The target is a cupredoxin from Pleosporales.

Target sequence: MFSSTLVALAALPLAFAQYYPQANATSTYAPSASGTAAPAVQTVTVGLGGLIFTPDTIHAKAGEKIAFEFYPKNHSVVQADFDNPCNPSDNAIFSGFFPTTAPGPNEKTFEITVKDDKPIWLYCAALLPSPHCAQGMVAVINPP

Starting minibinder sequence: NRFFVRLWRLKVRYNKAKGDSELSRRIEKFLEKMYEMMMDPDTTEEAMEAFMELLEEMIEKLEQ

Predicted starting complex, target first:
């Protein structure tokens, strides 16, 4: 039967258009693997114990990797400009959404390689049960 | 510096609550000033904390 189509997908696209990137397809960084030693990797939890990144202030040198682990119920990692939080920047980092069943973490992770020492402002773009970014679900890599 | 993510959360709250009021315009100027203070290496943590608390109080008033 066709009950799976009733999950309000038609309503979500309209609300999504106001909070999510429309034309950005470059949201994922490639891993920088070599045949010898892997660069240092820091882990950031997304949604463990609330609408929060842990840690929410991250320091990383160019070449270091940051792996985001996702926890229930549904979260994302999206880059914003400092002056316009909760809205994606041009060519923003965008992980997609990671719906996760309890207790987590999700089997999939999202990983970025830090390219320089400039700040990267991040937020979660999930909207349910209320907008996560408006609830303070934000982080910064390499604050000024 | 732990103050930058805190400032950003205040900016999120301000953006949600802002309007055409005198209080809104004042808060916007104070947010800009706070950023300048945090970039100045001579600003003490005590000064940053005090100003951050003032900003938070003003935003709470705007949200009412």
């Amino acid at each position: 039967m066709f009950s799976s189509t009733l999950v309000a997908l038609a309503a979500l696209p309209l609300a999504f258009a106001q909070y999510y990137p429309q034309a950005n397809a470059t949201s994922t960084y490639a891993p920088s693997a070599s045949g010898t030693a892997a660069p240092a990797v820091q882990t950031v939890t997304v949604g463990l114990g609330g609408l929060i990144f842990t840690p929410d202030t991250i320091h990383a040198k160019a070449g270091e990797k940051i792996a985001f682990e996702f926890y229930p119920k549904n979260h994302s990692v999206v880059q914003a400009d400092f002056d316009n939080p909760c809205n994606p920047s041009d060519n923003a980092i965008f992980s997609g959404f990671f719906p996760t069943t309890a207790p987590g973490p999700n089997e999939k992770t999202f990983e970025i390689t830090v390219k320089d020492d400039k700040p990267i402002w991040l937020y979660c773009a999930a909207l349910l049960p209320s907008p996560h970014c408006a609830q303070g679900m934000v982080a910064v890599i390499n604050p000024p | 510096n732990r103050f930058f993510v805190r400032l950003w959360r205040l900016k999120v709250r301000y953006n949600k609550a802002k309007g055409d009021s005198e209080l809104s315009r004042r808060i916007e100027k104070f947010l800009e000033k706070m950023y300048e203070m945090m970039m100045d290496p001579d600003t003490t943590e005590e000064a940053m904390e005090a100003f951050m608390e003032l900003l938070e109080e003003m935003i709470e008033k705007l949200e009412q």

Every structure described here is a model, and every statement about binding is a prediction drawn from it, not a measurement.

The first candidate makes three changes in the binder's first helix: W8F, K11Q and V12I. In the starting design, W8 lies against target residues A80, F82, P85, W121, L122 and V138 and hydrogen bonds to the backbone of F82. K11 touches the target's D83 and P85, and V12 its P85, C86 and A134. Computed binding goes down sharply, and the starting design remains the incumbent. The model cannot place this binder reliably, and the loss cannot be assigned to any single change.

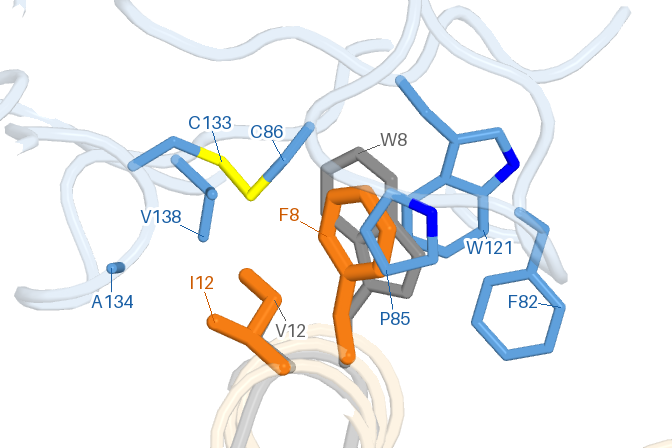
W8F and V12I near target residues F82, P85, C86, W121 and V138, with old side chains in gray, new ones in orange and target residues in blue. Throughout, dashed lines are the polar contacts of just the one model drawn; the discussion ignores those that don't recur across predictions.

The next candidate carries F4H alone. F4, early in the first helix, rests on the target's W121, P143 and P144. The change is expected to hurt and is not kept. No dependable bound arrangement emerges, but a tryptophan and prolines make a largely nonpolar surface, which probably suits a phenyl ring better than the smaller, more polar ring of histidine.

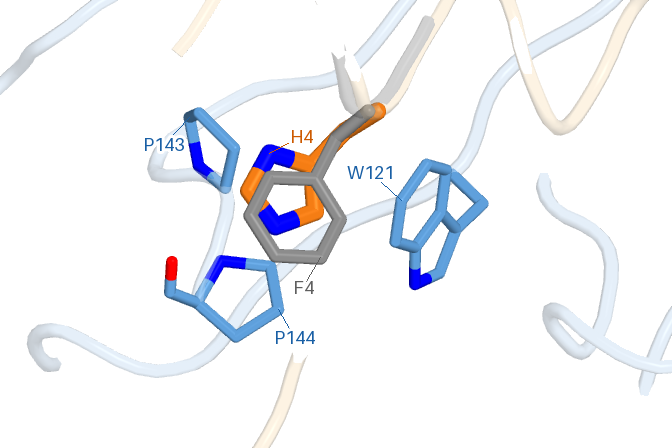
F4H beside target residues W121, P143 and P144.

N1L and R9L come together in the third candidate. N1, at the binder's amino terminus, only grazes the target's T57, H59 and P143. R9, in the first helix, forms a salt bridge with the target's D56 and both touches and hydrogen bonds to the backbone at G136 and V138. Computed binding falls steeply, so the incumbent stays. The placement of the binder is again uncertain. Leucine can supply neither the charge nor the side-chain hydrogen bonds of arginine, which makes R9L a plausible cause.

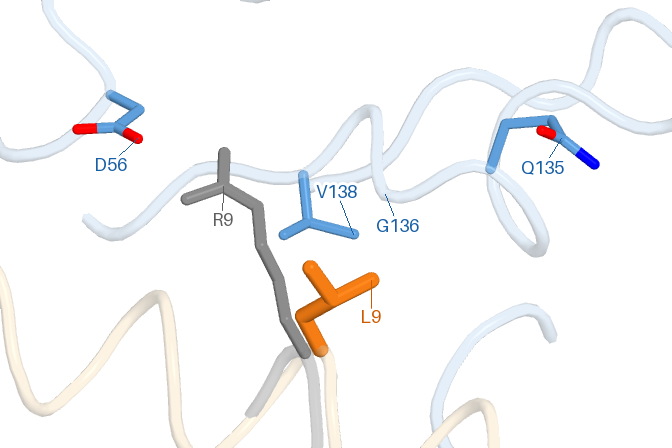
R9L with target residues D56, Q135, G136 and V138.

The fourth candidate takes N1L by itself, replacing only the asparagine that brushes the target's T57, H59 and P143. Computed binding goes down, though less than with the pair, and the change is dropped. The model offers no trustworthy complex, and such faint original contacts do not explain the loss. The comparison does suggest that R9L adds a cost of its own.

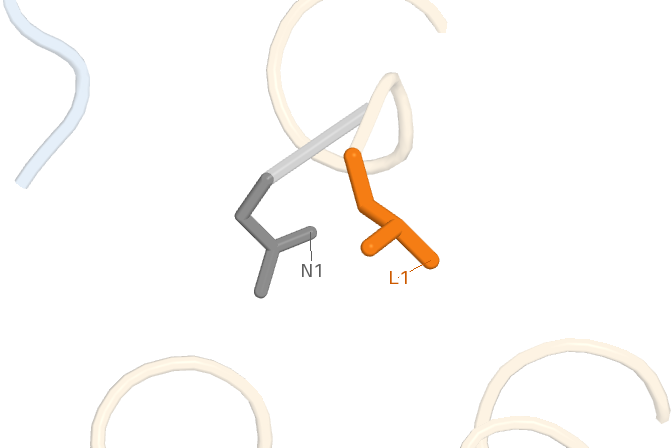
N1L, with no target residue close enough to be drawn.

W8F is now made alone, removing the tryptophan that spans the target surface from A80 and F82 to L122 and V138 and bonds to the F82 backbone. Computed binding goes up, and this candidate becomes the incumbent. F8 keeps the target's F82, P85, W121 and V138, while giving up A80, L122 and the hydrogen bond. Elsewhere on the binder, L7 now meets F82, K11 forms a salt bridge with D83, and V12 reaches C133. The smaller ring may let the helix settle more closely while still covering the hydrophobic center of the site. The first candidate's loss therefore seems to involve K11Q or V12I.

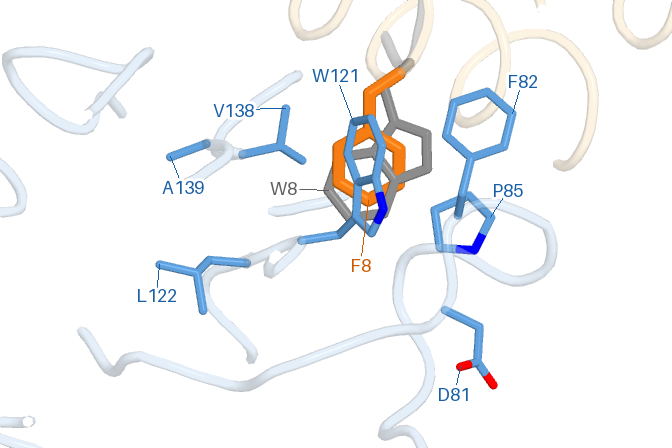
W8F among target residues F82, P85, W121, L122 and V138.

In the binder's second helix, M39L replaces a methionine that lies against the target's P144. This change is expected to help, and it joins W8F in the incumbent. L39 touches the same proline, so the contacts alone do not account for the gain. Leucine is less flexible than methionine and sits comfortably in a helix, and it may present a better-ordered nonpolar surface to the proline ring.

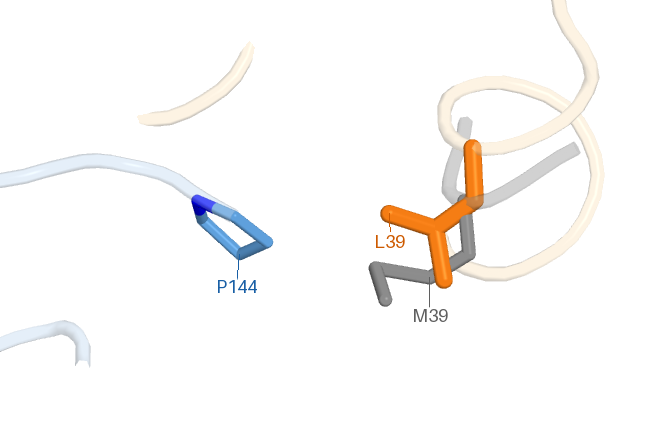
M39L next to target residue P144.

The seventh candidate pairs Y14L, in the first helix, with D42N, in a binder loop. Neither original residue has a persistent contact with the target. Computed binding rises, and both changes are carried forward. The new residues also stay clear of the target, but the binder's L31 gains contact with F82, while K11 loses its salt bridge with D83. An indirect effect on how the helices sit is possible, although the contribution of each change is unknown.

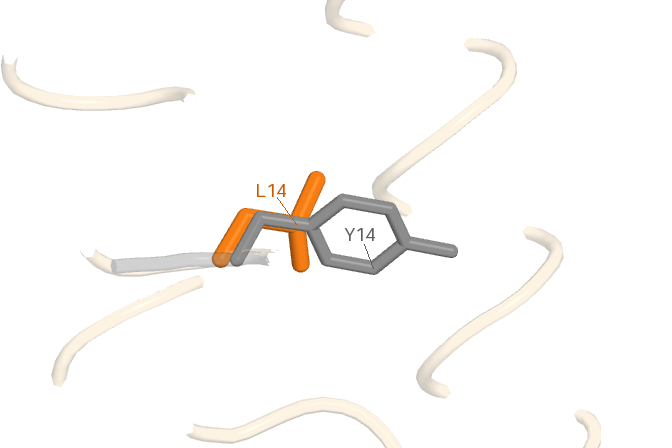
Y14L, with no target residue within drawing range.

F4L, K16E and L39I are tested together. The binder's F4 lies on W121, P143 and P144, K16 in the first helix just brushes A134, and L39 meets P144. The combination is expected to hurt considerably and is set aside. L4 and I39 keep their predecessors' partners, and E16 sits against A134, so no lost contact explains the result. Leucine may cover the tryptophan and prolines less well than a flat ring, but the reversed charge at 16 or the altered branching at 39 could also matter.

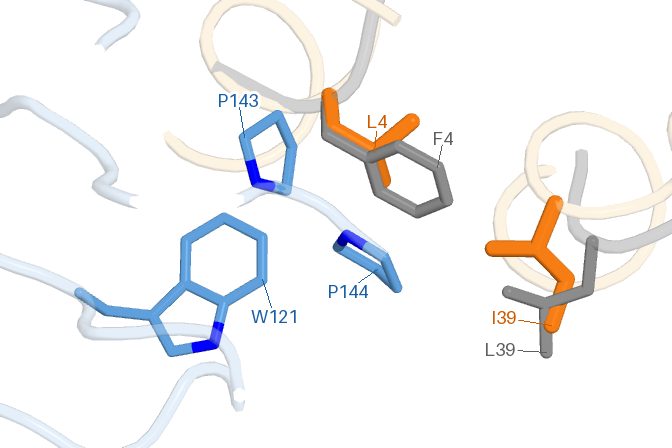
F4L and L39I with target residues W121, P143 and P144.

Another candidate combines N1A, F4L and Y35L. In the incumbent, N1 skims the target's H59 and P143, F4 covers W121, P143 and P144, and Y35 in the second helix leans on F82 and W121. Computed binding drops a long way, and none of the changes is retained. With no reliable model of the complex, the reason is conjectural: replacing both rings with leucine may leave the target's aromatic residues poorly covered.

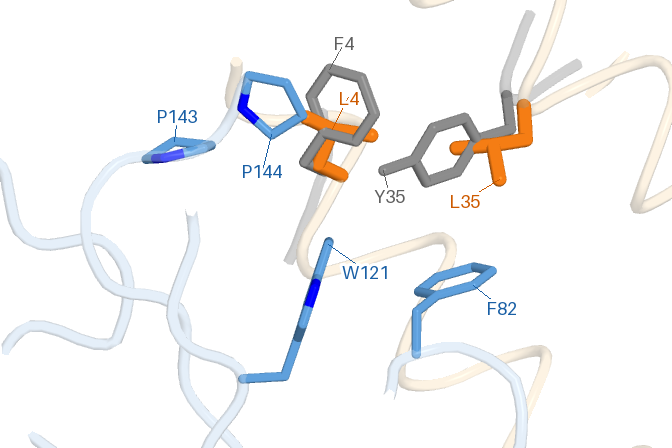
F4L and Y35L near target residues F82, W121, P143 and P144.

The tenth candidate brings F4M, Y35V and L39F, altering the binder residues that together cover the target's F82, W121, P143 and P144. A large decline in computed binding follows, and the incumbent holds. M4 still touches W121, P143 and P144, and F39 still touches P144, but V35 hardly reaches F82 and no longer meets W121. Valine is probably too short for this position, though the other two changes may share the cost.

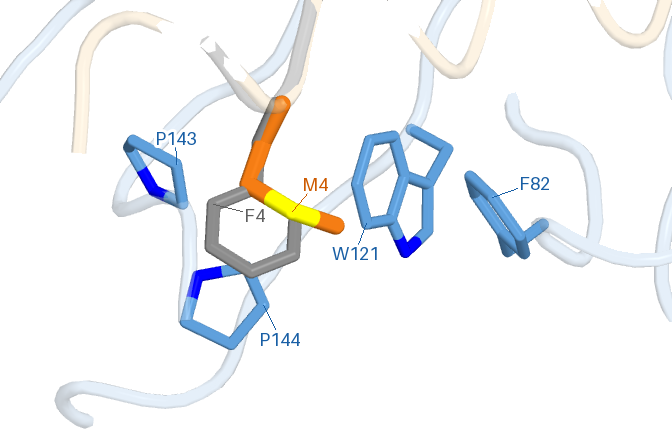
F4M with target residues F82, W121, P143 and P144.

F4Y and V12T each introduce a hydroxyl group into the first helix. F4 faces the target's W121, P143 and P144, while V12 nestles against P85, C86, C133 and A134. Computed binding goes down markedly, and the pair is discarded. Y4 keeps the same partners. T12 hydrogen bonds to the backbone of C133 but loses A134, and the binder's L31 comes away from F82. Placing polar groups against mostly nonpolar surfaces may cost more than the new hydrogen bond returns, although neither change is isolated.

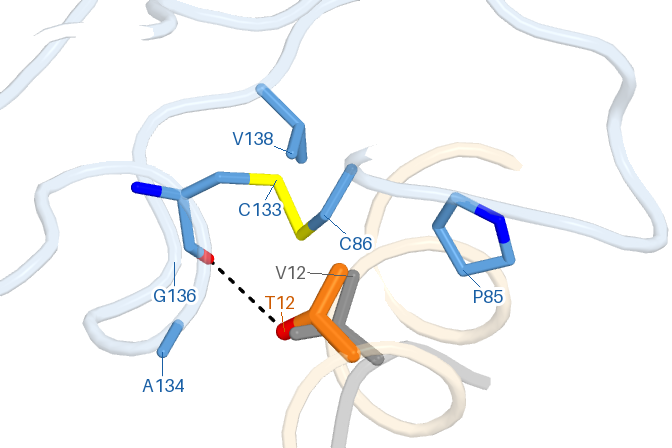
V12T beside target residues P85, C86, C133 and A134.

The twelfth candidate contains only K11Q, at a lysine that now lies along the target's F82, D83 and P85. Computed binding is essentially unchanged, and the incumbent keeps its lysine. Q11 touches the same residues, and the binder's N15 gains a hydrogen bond to the D83 backbone. The length of the side chain may matter more here than its charge. This also points to V12I as the likelier problem in the first candidate, though the surrounding sequence has since changed.

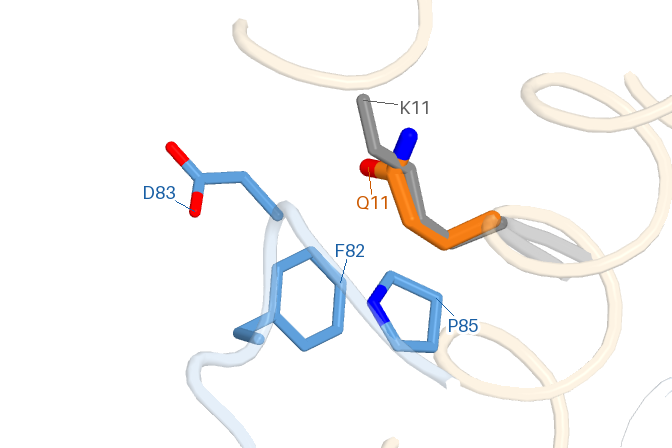
K11Q alongside target residues F82, D83 and P85.

F4M returns with V12D, replacing the ring that lies on the target's W121, P143 and P144 and the valine that lies on P85, C86, C133 and A134. These changes are expected to hurt badly and are not adopted. M4 retains its partners, but D12 keeps only P85 and C86. The binder's V5 loses contact with V140, and R9 loses its hydrogen bond to the V138 backbone. N15 gains a bond to the D83 backbone and Y35 reaches P144, evidently without compensating. A carboxylate is costly to shield from water and probably fits poorly where valine sat, though F4M may contribute.

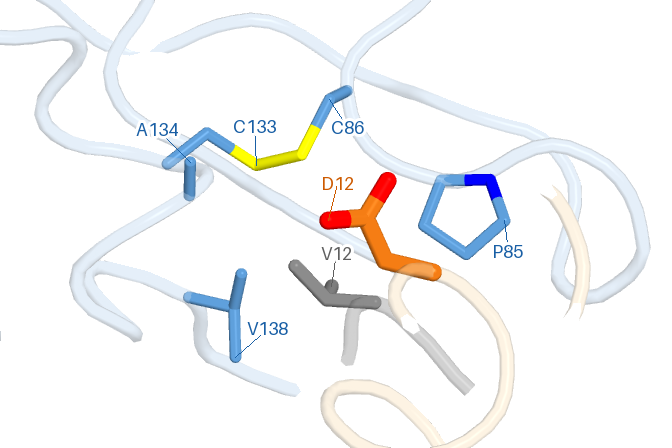
V12D with target residues P85, C86, C133, A134 and V138.

K11P again replaces the lysine that runs past the target's F82, D83 and P85. Computed binding plunges, and the incumbent is unchanged. The model finds no convincing position for the binder. Since glutamine is tolerated here, the likely cause lies in the backbone: proline lacks the amide hydrogen that a helix needs, and it could distort the helix that carries most of the interface.

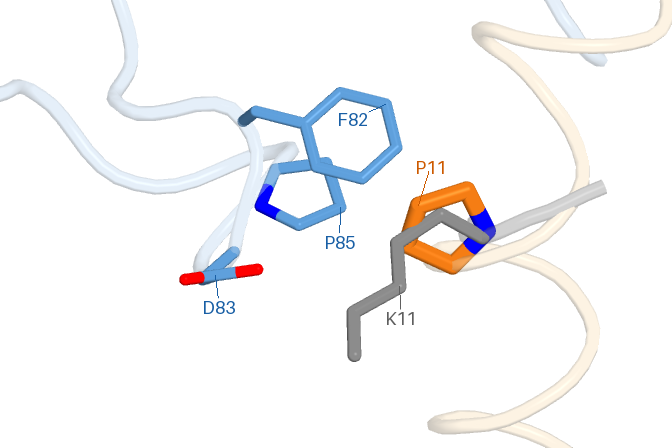
K11P, laid onto the earlier design's pose, near target residues F82, D83 and P85.

The fifteenth candidate joins F4R with L7M, both in the first helix. F4 contacts the target's W121, P143 and P144, and L7 contacts F82. The expected effect on binding is strongly harmful, and both changes are left behind. How this variant would sit is unresolved. A charged arginine seems a poor match for the nonpolar surface under position 4, in keeping with the histidine result, but the role of L7M cannot be separated.

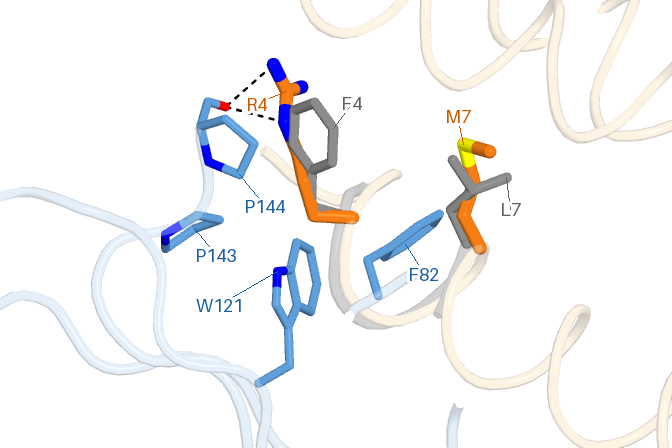
F4R and L7M with target residues F82, W121, P143 and P144.

K16A shortens a binder lysine that makes only glancing contact with the target's A134. Computed binding stays about level, so the incumbent is retained. A16 has no lasting contact with the target, which suggests that the lysine contributes little at this edge of the site.

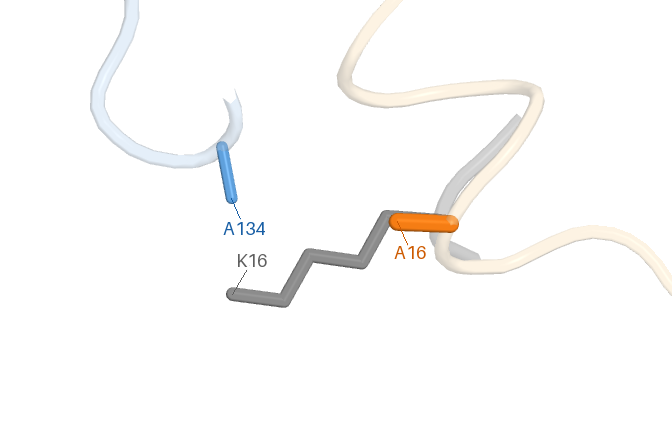
K16A near target residue A134.

The next candidate combines N1Q and F3D, in the binder's amino-terminal loop, with Y35R in the second helix. N1 lightly touches the target's H59 and P143, F3 has no regular partner, and Y35 rests on F82 and W121. Computed binding goes up, and all three changes enter the incumbent. Q1 and D3 make no steady contact with the target. R35 gives up W121 but stays against F82 and forms a salt bridge with D83. The binder's E32 now lies near the like-charged D83, V5 loses V140, and R9 loses its hydrogen bond to V138. Arginine plausibly suits this spot because its long side chain can lie on the aromatic ring while its tip reaches the acid, but the gain belongs to the three changes together.

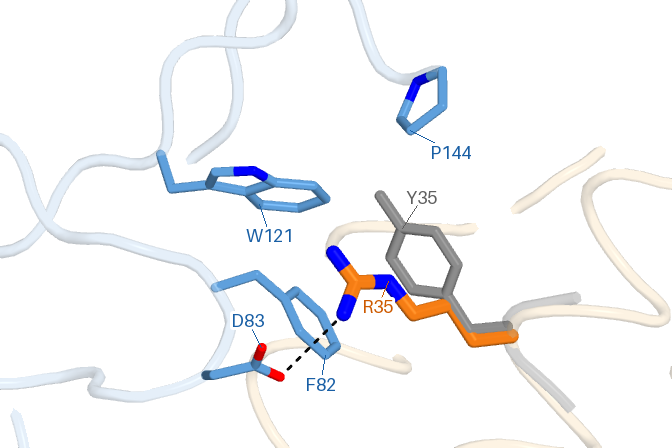
Y35R with target residues F82, D83, W121 and P144.

This candidate is the best overall, with computed binding far above that of the starting design and a confidently modeled interface. It carries N1Q, F3D, W8F, Y14L, Y35R, M39L and D42N.

Final sequence: QRDFVRLFRLKVRLNKAKGDSELSRRIEKFLEKMREMMLDPNTTEEAMEAFMELLEEMIEKLEQ

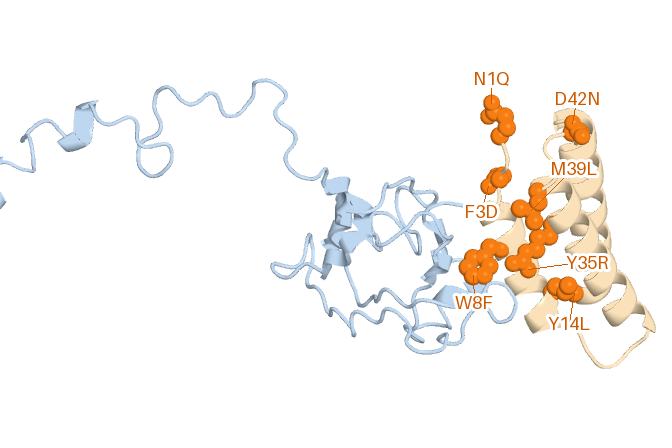
The whole final complex, with the target in pale blue, the binder in pale orange and the side chains that differ from the start as orange spheres.

For this target, the predictions favor a binder whose first helix lays nonpolar side chains across a hydrophobic surface, with charged residues paired to the acids at its edges. Phenylalanine is preferred at binder position 4, on W121, P143 and P144. Every candidate that replaces it loses computed binding, although only histidine is tested alone. At position 8, among the target's F82, P85, W121 and V138, phenylalanine is favored over tryptophan. Position 12 appears to want a small nonpolar valine against P85, C86, C133 and A134. The binder's V5 adds contact with D56, V138 and A139, its L7 and L31 rest on F82, and leucine is preferred to methionine at position 39, on P144.

At the edges, the models favor keeping the binder's R9 for the target's D56 and the G136 backbone, and they support R35 as a partner for F82 and D83. Position 11 accepts lysine or glutamine, and position 16 lysine or alanine. The predictions argue against proline within the first helix, leucine at position 1 and a polar ring at position 4. More tentatively, because the evidence comes from combined changes, they also disfavor a bulkier, polar or charged residue at 12, a nonpolar replacement at 9 and a short aliphatic side chain at 35.